A minibinder for a calycin-like protein from Bacteroides heparinolyticus

A proline flanked by two methionines marks one loop of the target, a calycin-like domain-containing protein from Bacteroides heparinolyticus. That loop, two others and the neighbouring strands form the site for an 88-residue helical minibinder. The structures and binding outcomes here come from prediction, and none has been measured.

Target sequence, possibly one domain of the protein: MIPAAKSIAGSYKGDIKCVVGKSESTFENIAFSLAAPNDATVDITVGTFGNPPMAVPAFTVKGVKVTGTDGAYALPATEFSGTTDAGKKYSGTLQGTFAQEKLIVQIKLQYGAMPMPLICTFTGMKQK

Starting binder: DDARTIRQIERLLRLVRRLRRKHRKPIHLRIADDLIDNVEEILSLAKALQRRRKAGKDVRILAGYVKEMHKFIIKKIAELQKKIRESQ

Structure prediction before any mutation:
């Protein structure tokens, strides 16, 4: 039996759709990396996305719970916070699902001085 | 239009700097300093928005961010002005 976290660990490639207010854009070929340091949680590294001067640099959300069995997993909402290398503060929530090698992750991201969260939805496939 | 937006934000920056100079209470100074940082950031992004639009590049997220930050700054300046009036 393979633990839920270990079952979804790996590299993912896909699109991230971002919404700010009424504005929406999609960024392609974004990498997500899921590391399973234990059987119950993953650390998710969100690859850089967006365009300068508003590119969101890569960041890691640690301790994301993974639940479920038999190839259908859920990532219940995990709150996170941190500071980028450039000193910008960020915080938010991350949640998602996995089935059929496809990872869907929604991130509600407060980045810098932004008054409204950036609502990001990643949809990507697990890489070999 | 981008040039008008930039001018509007520049006027807001001058206003917050004036408010910062006129008041001595620590809480008002801290709020004003945070606002100055925010307004300077949005001004930089509004200028970048203008450059990218002239270059024909994708500006959808940047434009949305500038718009929301502009509205946010107007609201926070009005709140600061109200706090200052109530303290006099």
């Amino acid at each position: 039996m393979i633990p839920a976290a270990k079952s979804i660990a790996g590299s993912y490639k896909g699109d991230i759709k971002c919404v700010v207010g009424k504005s929406e854009s999609t960024f392609e070929n974004i990498a997500f990396s899921l590391a399973a340091p234990n059987d119950a949680t993953v650390d998710i590294t969100v690859g850089t996305f967006g365009n300068p001067p508003m590119a969101v640099p890569a960041f890691t959300v640690k301790g994301v719970k993974v639940t479920g069995t038999d190839g259908a997993y859920a990532l219940p909402a995990t709150e996170f916070s941190g500071t980028t290398d450039a000193g910008k503060k960020y915080s938010g929530t991350l949640q998602g699902t996995f089935a059929q090698e496809k990872l869907i992750v929604q991130i509600k991201l407060q980045y810098g001085a932004m008054p409204m969260p950036l609502i990001c939805t990643f949809t990507g496939m697990k890489q070999k | 239009d981008d040039a008008r937006t930039i001018r509007q934000i520049e006027r807001l920056l001058r206003l917050v700097r004036r408010l910062r100079r006129k008041h001595r209470k620590p809480i008002h100074l801290r709020i004003a300093d945070d606002l100055i940082d925010n307004v300077e950031e949005i001004l930089s992004l509004a200028k970048a928005l203008q450059r990218r639009r002239k270059a024909g590049k994708d500006v959808r997220i940047l434009a949305g961010y500038v718009k929301e930050m502009h509205k946010f700054i107007i609201k926070k300046i009005a709140e600061l002005q109200k706090k200052i009036r109530e303290s006099q």

The starting binder has no reliable modelled position on the target. Each design is made from, and compared with, the best so far, called the reference.

Replacing binder tyrosine 65 with glutamine, in helix 3, greatly tightens predicted binding. The binder now settles into a defined position, with Gln65 against target Val20 and Met54. Tyrosine's rigid, hydroxyl-tipped side chain may fit poorly between them, though there are no earlier contacts to compare. This design becomes the reference.

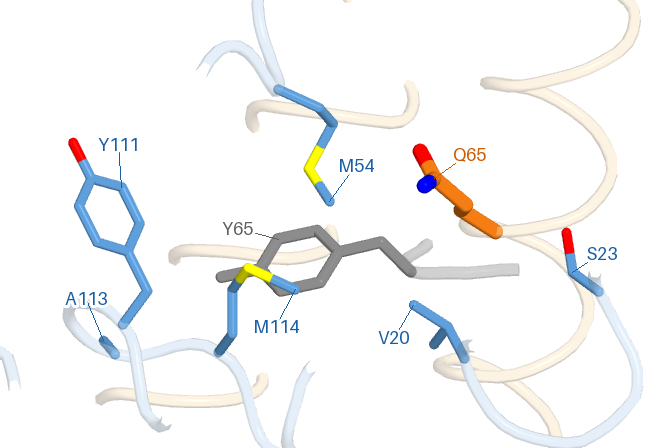
Tyrosine 65 to glutamine near target Val20 and Met54, with the old side chain gray, the new one orange and target residues blue. Only one of the repeated predictions is pictured each time, with dashes for its possible hydrogen bonds; only those that persist from model to model count as bonds in the text.

Changing glutamate 41 to serine and isoleucine 42 to leucine, in helix 2, is predicted to be very unfavorable. In the reference, Glu41 forms a salt bridge with target Lys88 and lies against Ala113 and Met114, while Ile42 meets Pro115. The new design has no dependable placement. Losing the salt bridge is a plausible cause, but the replacements are not tested separately.

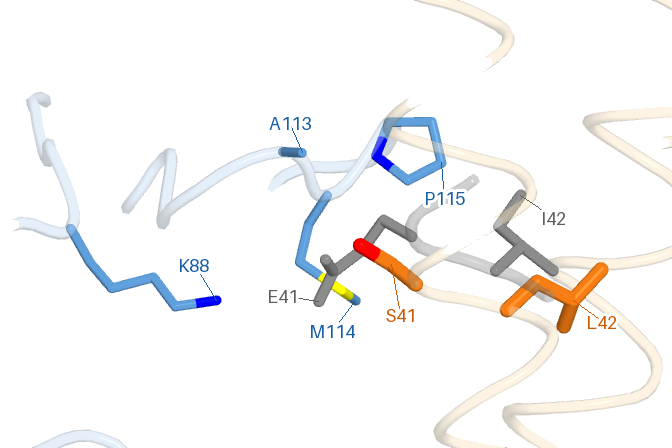
Glutamate 41 to serine and isoleucine 42 to leucine, with target Lys88, Ala113, Met114 and Pro115.

With aspartate 37 changed to tyrosine and isoleucine 61 to valine, the binder is expected to grip about as tightly. In helix 2, Tyr37 rests on target Ala113, which aspartate only grazes. In helix 3, the shorter Val61 keeps target Ser25 but loses Phe27. The changes may offset each other, or both may matter little. Neither is kept.

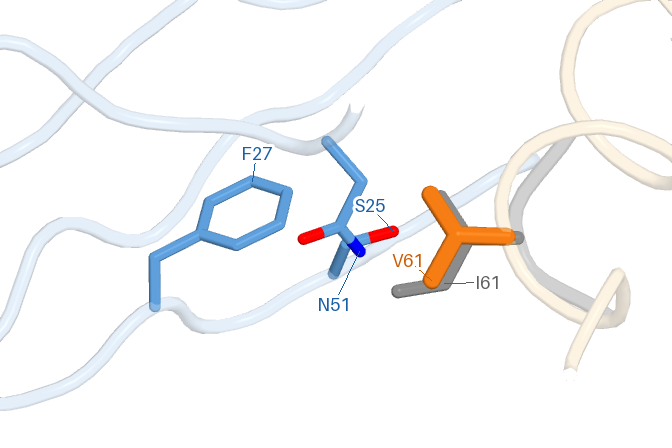
Isoleucine 61 to valine, with target Ser25, Phe27 and Asn51.

For isoleucine 73 to glycine, in helix 3, computed affinity is much lower. Ile73 sits against target Pro115, whereas glycine makes no lasting contact, and new contacts from binder Met69 to target Met54 and Met114 do not compensate. Glycine probably both uncovers the proline ring and destabilizes the helix.

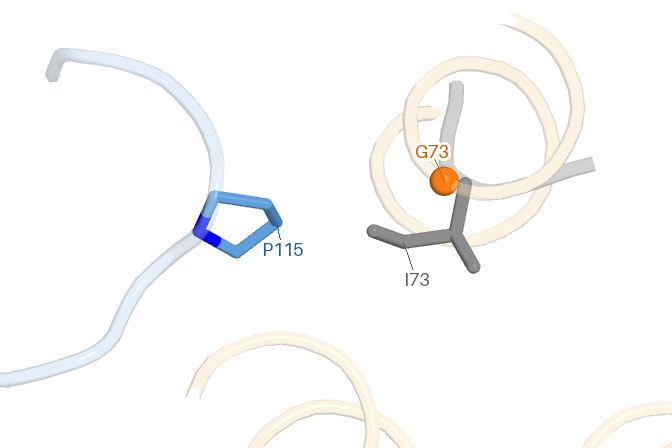
Isoleucine 73 to glycine beside target Pro115.

Introducing asparagine 38 to threonine, in helix 2, sharply loosens predicted binding. Asn38 hydrogen bonds to the backbone of target Ala113 and touches Pro115. With threonine, the binder cannot be placed with confidence. Its hydroxyl, on a shorter, branched side chain, likely cannot reach the backbone as the amide does.

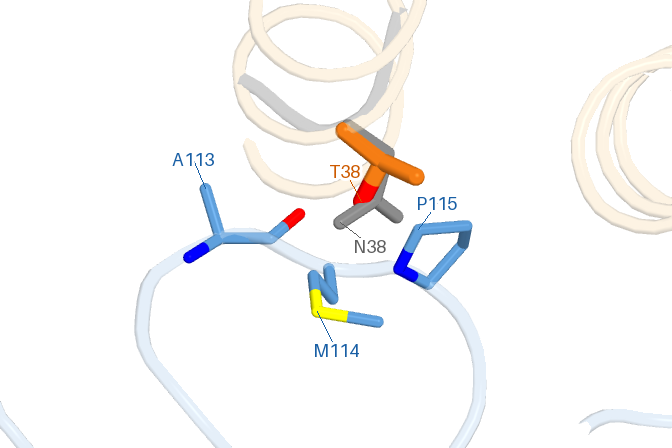
Asparagine 38 to threonine, laid onto the reference's pose, with target Ala113, Met114 and Pro115.

The modelled effect of glutamine 65 to tyrosine with phenylalanine 72 to methionine is strongly unfavorable. The reference has Gln65 on target Val20 and Met54, and Phe72, also in helix 3, on Pro115 and Met116. Here the binder's position becomes uncertain again. Tyr65 could account for this alone, since the starting binder behaves the same way, so little is learned about Met72.

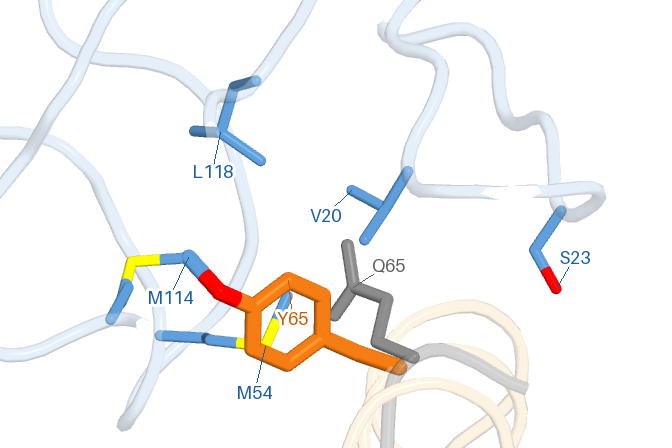
Glutamine 65 to tyrosine, with target Val20, Ser23, Met54, Met114 and Leu118.

The arginine 52 to isoleucine form of the binder is predicted to grip far less tightly. Binder Arg52, in helix 2, only brushes target Pro52 and Pro53, yet replacing it leaves no reliable binding arrangement. Such light contact does not explain so large a loss.

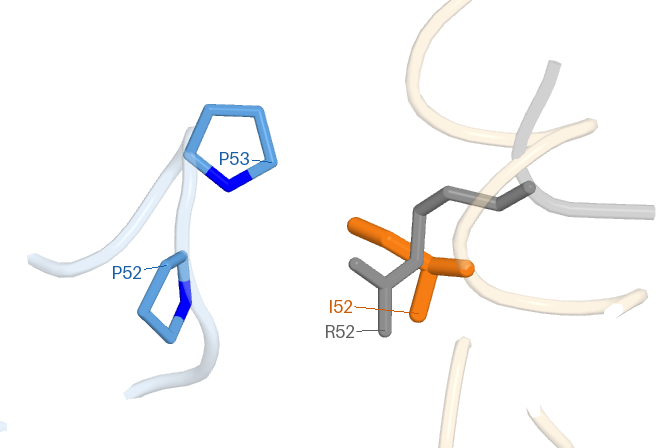
Arginine 52 to isoleucine near target Pro52 and Pro53.

Isoleucine 61 to methionine gives lower expected affinity. Both side chains touch target Ser25 and Phe27, and the design even adds contacts, from binder Leu45 and Met69 to target Met114 and from Leu62 to Met54. The contacts do not account for the decline, though a compact, branched side chain may suit this strand surface better than a flexible one.

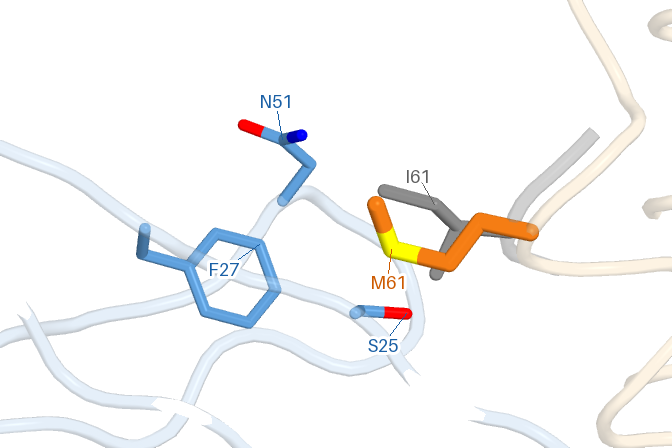
Isoleucine 61 to methionine, with target Ser25, Phe27 and Asn51.

Swapping arginine 52 for serine greatly weakens predicted binding. The faint contact with target Pro52 and Pro53 again gives way to an unsettled placement. Since a hydrophobic and a small polar replacement fare alike, arginine's length or charge may matter in a way the contacts do not show.

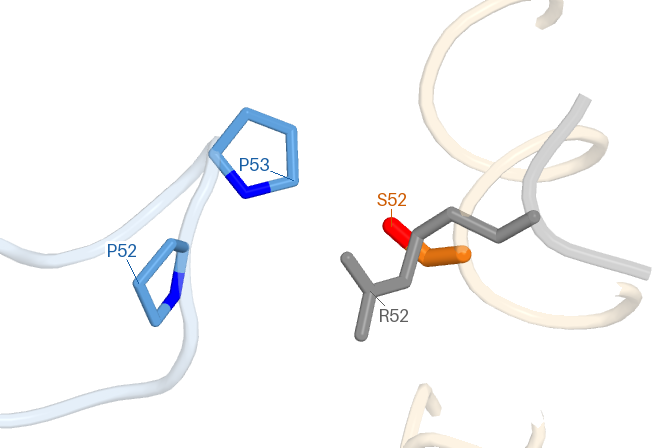
Arginine 52 to serine near target Pro52 and Pro53.

Leucine 62 to tryptophan, in helix 3, is computed to be unfavorable. Leucine lies on target Pro53; tryptophan instead reaches Phe27, Gly50 and Met54 and hydrogen bonds to the Asn51 backbone. Other contacts appear too, including a backbone hydrogen bond between binder Gln65 and target Ser23. However, binder Glu68 loses target Val20, Gly21 and its hydrogen bond to the Lys22 backbone. The large ring seems to shift the helix, gaining on one loop at the expense of another.

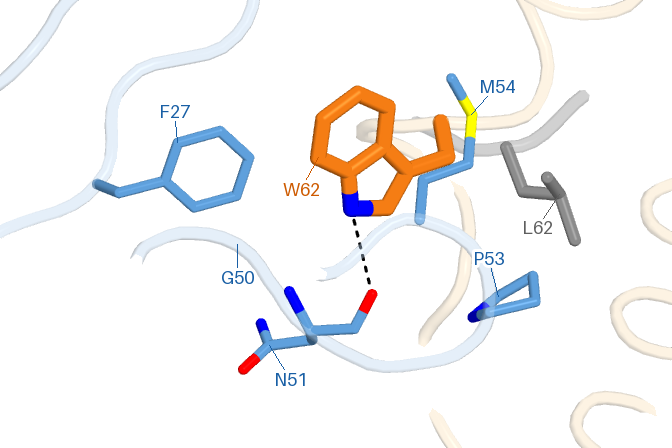
Leucine 62 to tryptophan, with target Phe27, Gly50, Asn51, Pro53 and Met54.

With phenylalanine 72 changed to glutamate, the binder's predicted grip is much tighter. Glu72 meets the same target residues, Pro115 and Met116, while binder Ala48 gains target Pro53 and Met69 gains Met54 and Met114. Glutamate's methylene groups can cover the loop with the charge left in water, and removing the ring may let the helices seat better. This design becomes the reference.

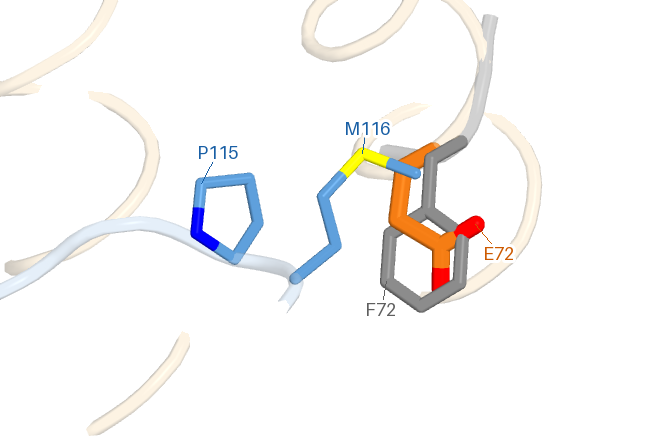
Phenylalanine 72 to glutamate, with target Pro115 and Met116.

Glutamine 50 to histidine, in helix 2, leaves modelled affinity similar. Neither side chain makes a persistent contact with the target, which likely explains the indifference. Gln50 stays.

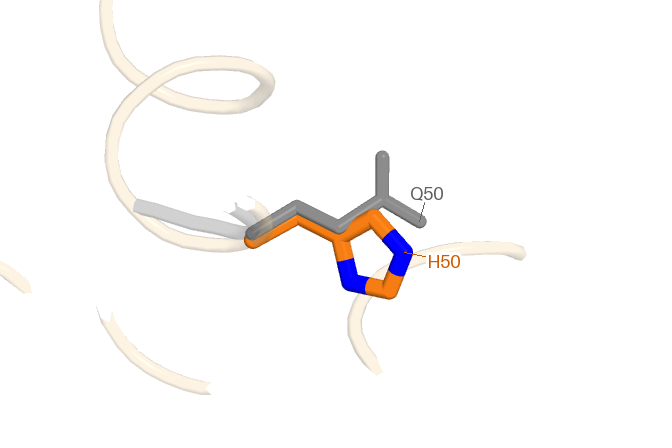
Glutamine 50 to histidine, with no target residue close enough to draw.

Replacing lysine 57 with glutamine, in a binder loop, preserves predicted binding. Neither residue engages the target steadily, and a new contact between binder Arg52 and target Pro53 brings no clear benefit. The reference stands.

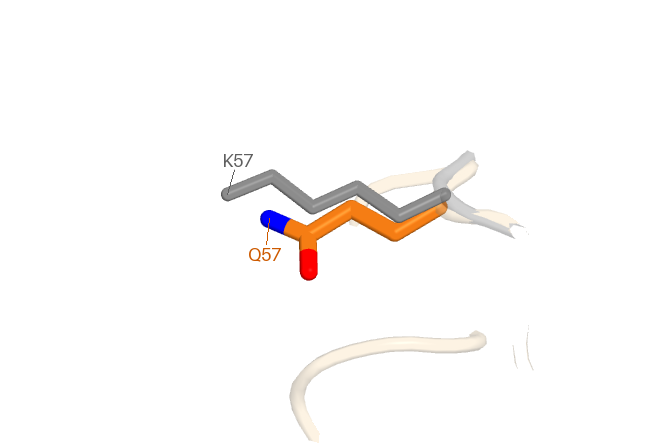
Lysine 57 to glutamine, with no target residue near enough to show.

Histidine 23 to tyrosine together with glutamine 65 to phenylalanine is predicted to be neutral. Binder position 23 lies in a loop and has no stable target contact either way. Phe65 keeps target Val20 and Met54 and adds Ser23. An aromatic ring therefore fits here, which suggests that tyrosine's trouble is its hydroxyl, although tyrosine was never paired with Glu72. Neither replacement is carried forward from this design.

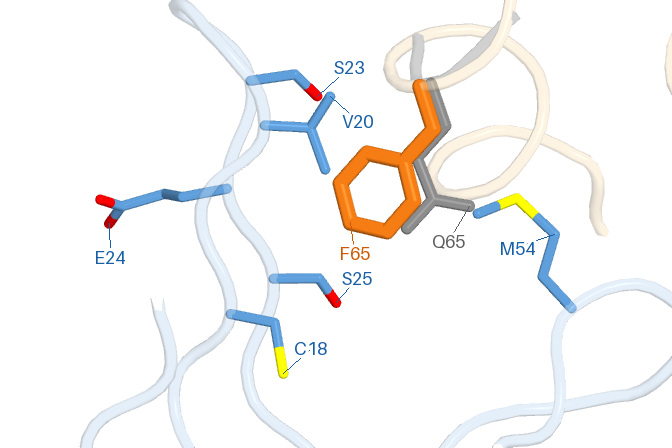
Glutamine 65 to phenylalanine, with target Cys18, Val20, Ser23, Glu24, Ser25 and Met54.

The design combining isoleucine 42 to threonine with glutamine 65 to phenylalanine is expected to grip more tightly. Thr42 only skims target Pro115, where isoleucine sits firmly, and Phe65 again spans Val20, Ser23 and Met54. Binder Glu68 gains target Ser23, while Met69 loses Met54 and Met116. The previous design hints that Phe65 is not enough by itself, but neither replacement is tested alone, so the credit belongs to the pair. Both enter the reference.

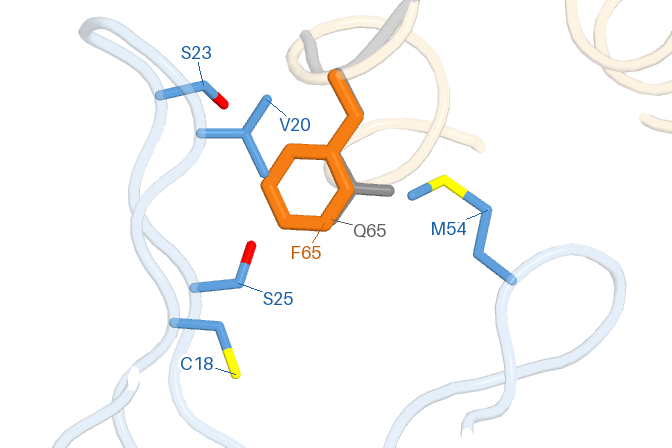
Glutamine 65 to phenylalanine, with target Cys18, Val20, Ser23, Ser25 and Met54.

For glutamate 72 to aspartate, computed affinity is far lower. Glu72 lies along target Pro115 and Met116, but with aspartate no convincing complex emerges. The charge is unchanged, so reach probably matters: aspartate offers less nonpolar surface than glutamate or phenylalanine and holds its charge closer in. It is also a poorer helix former.

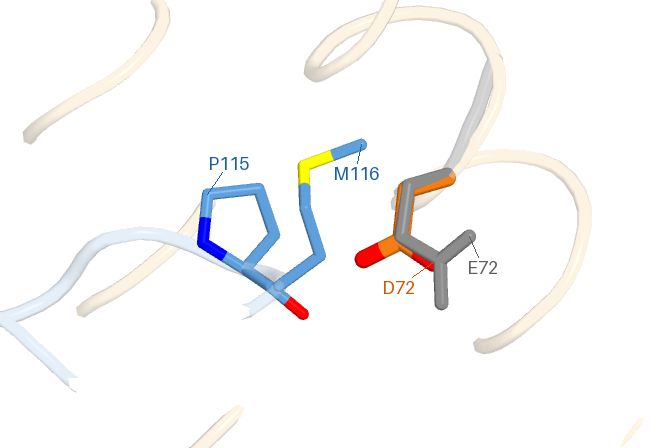
Glutamate 72 to aspartate, laid onto the reference's pose, with target Pro115 and Met116.

Changing aspartate 37 to glutamate and glutamate 68 to lysine severely loosens predicted binding. Asp37 hardly reaches target Ala113, whereas Glu68, in helix 3, runs along Val20, Gly21, Lys22 and Ser23 and hydrogen bonds to the Lys22 backbone. The new design has no trustworthy placement. Reversing the charge beside a target lysine is the likelier cause, but it is not isolated.

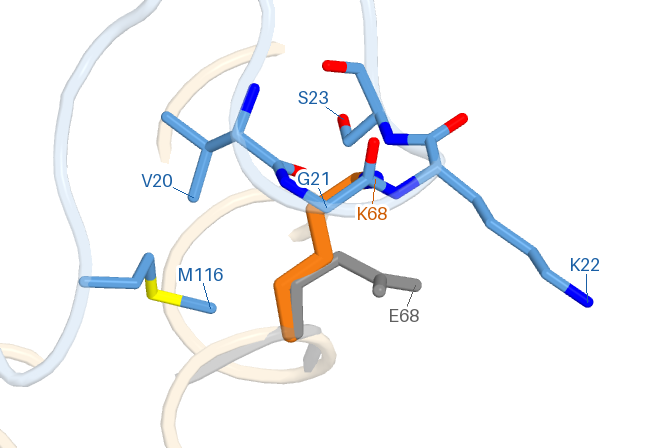
Glutamate 68 to lysine, laid onto the reference's pose, with target Val20, Gly21, Lys22, Ser23 and Met116.

The best design overall differs from the start by isoleucine 42 to threonine, tyrosine 65 to phenylalanine and phenylalanine 72 to glutamate. Its interface is confidently modelled, and its predicted binding is far better than the starting binder's.

Final binder: DDARTIRQIERLLRLVRRLRRKHRKPIHLRIADDLIDNVEETLSLAKALQRRRKAGKDVRILAGFVKEMHKEIIKKIAELQKKIRESQ

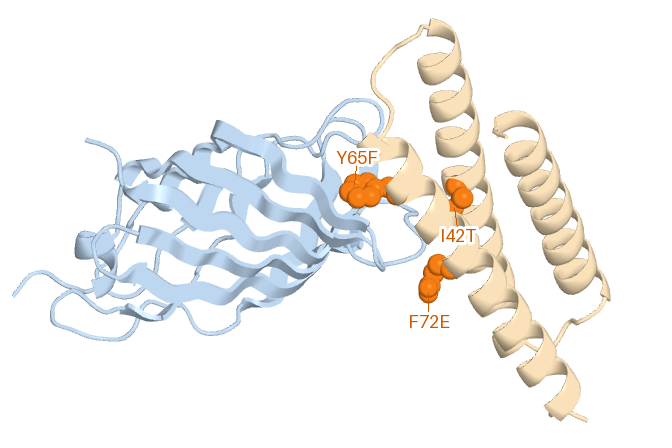
The final complex, with the target pale blue, the binder pale orange and side chains that differ from the start as orange spheres.

The predictions favor a binder that encloses the target's Pro115 loop with helices 2 and 3. Binder Met69, Ile73 and the long side chain of Glu72 cover the proline, while Asn38 and Lys76 hydrogen bond to the loop's backbone and Glu41 pairs with target Lys88. Nonpolar Leu45, Ala48 and Leu62 meet the target's Pro53 and Met54 patch, and branched Ile61 rests on Ser25 and Phe27. Position 65 takes glutamine or phenylalanine between target Val20 and Met54, the latter doing best alongside Thr42, and Glu68 holds the Lys22 loop. Arg52 is worth keeping despite its light contact, while binder positions 50 and 57 tolerate the replacements tried.

The predictions disfavor tyrosine at 65, threonine at 38, aspartate at 72, glycine at 73, methionine at 61 and tryptophan at 62, even where a replacement adds contacts. Removing Glu41 or reversing the charge at 68 also looks risky, though each is seen only alongside another replacement.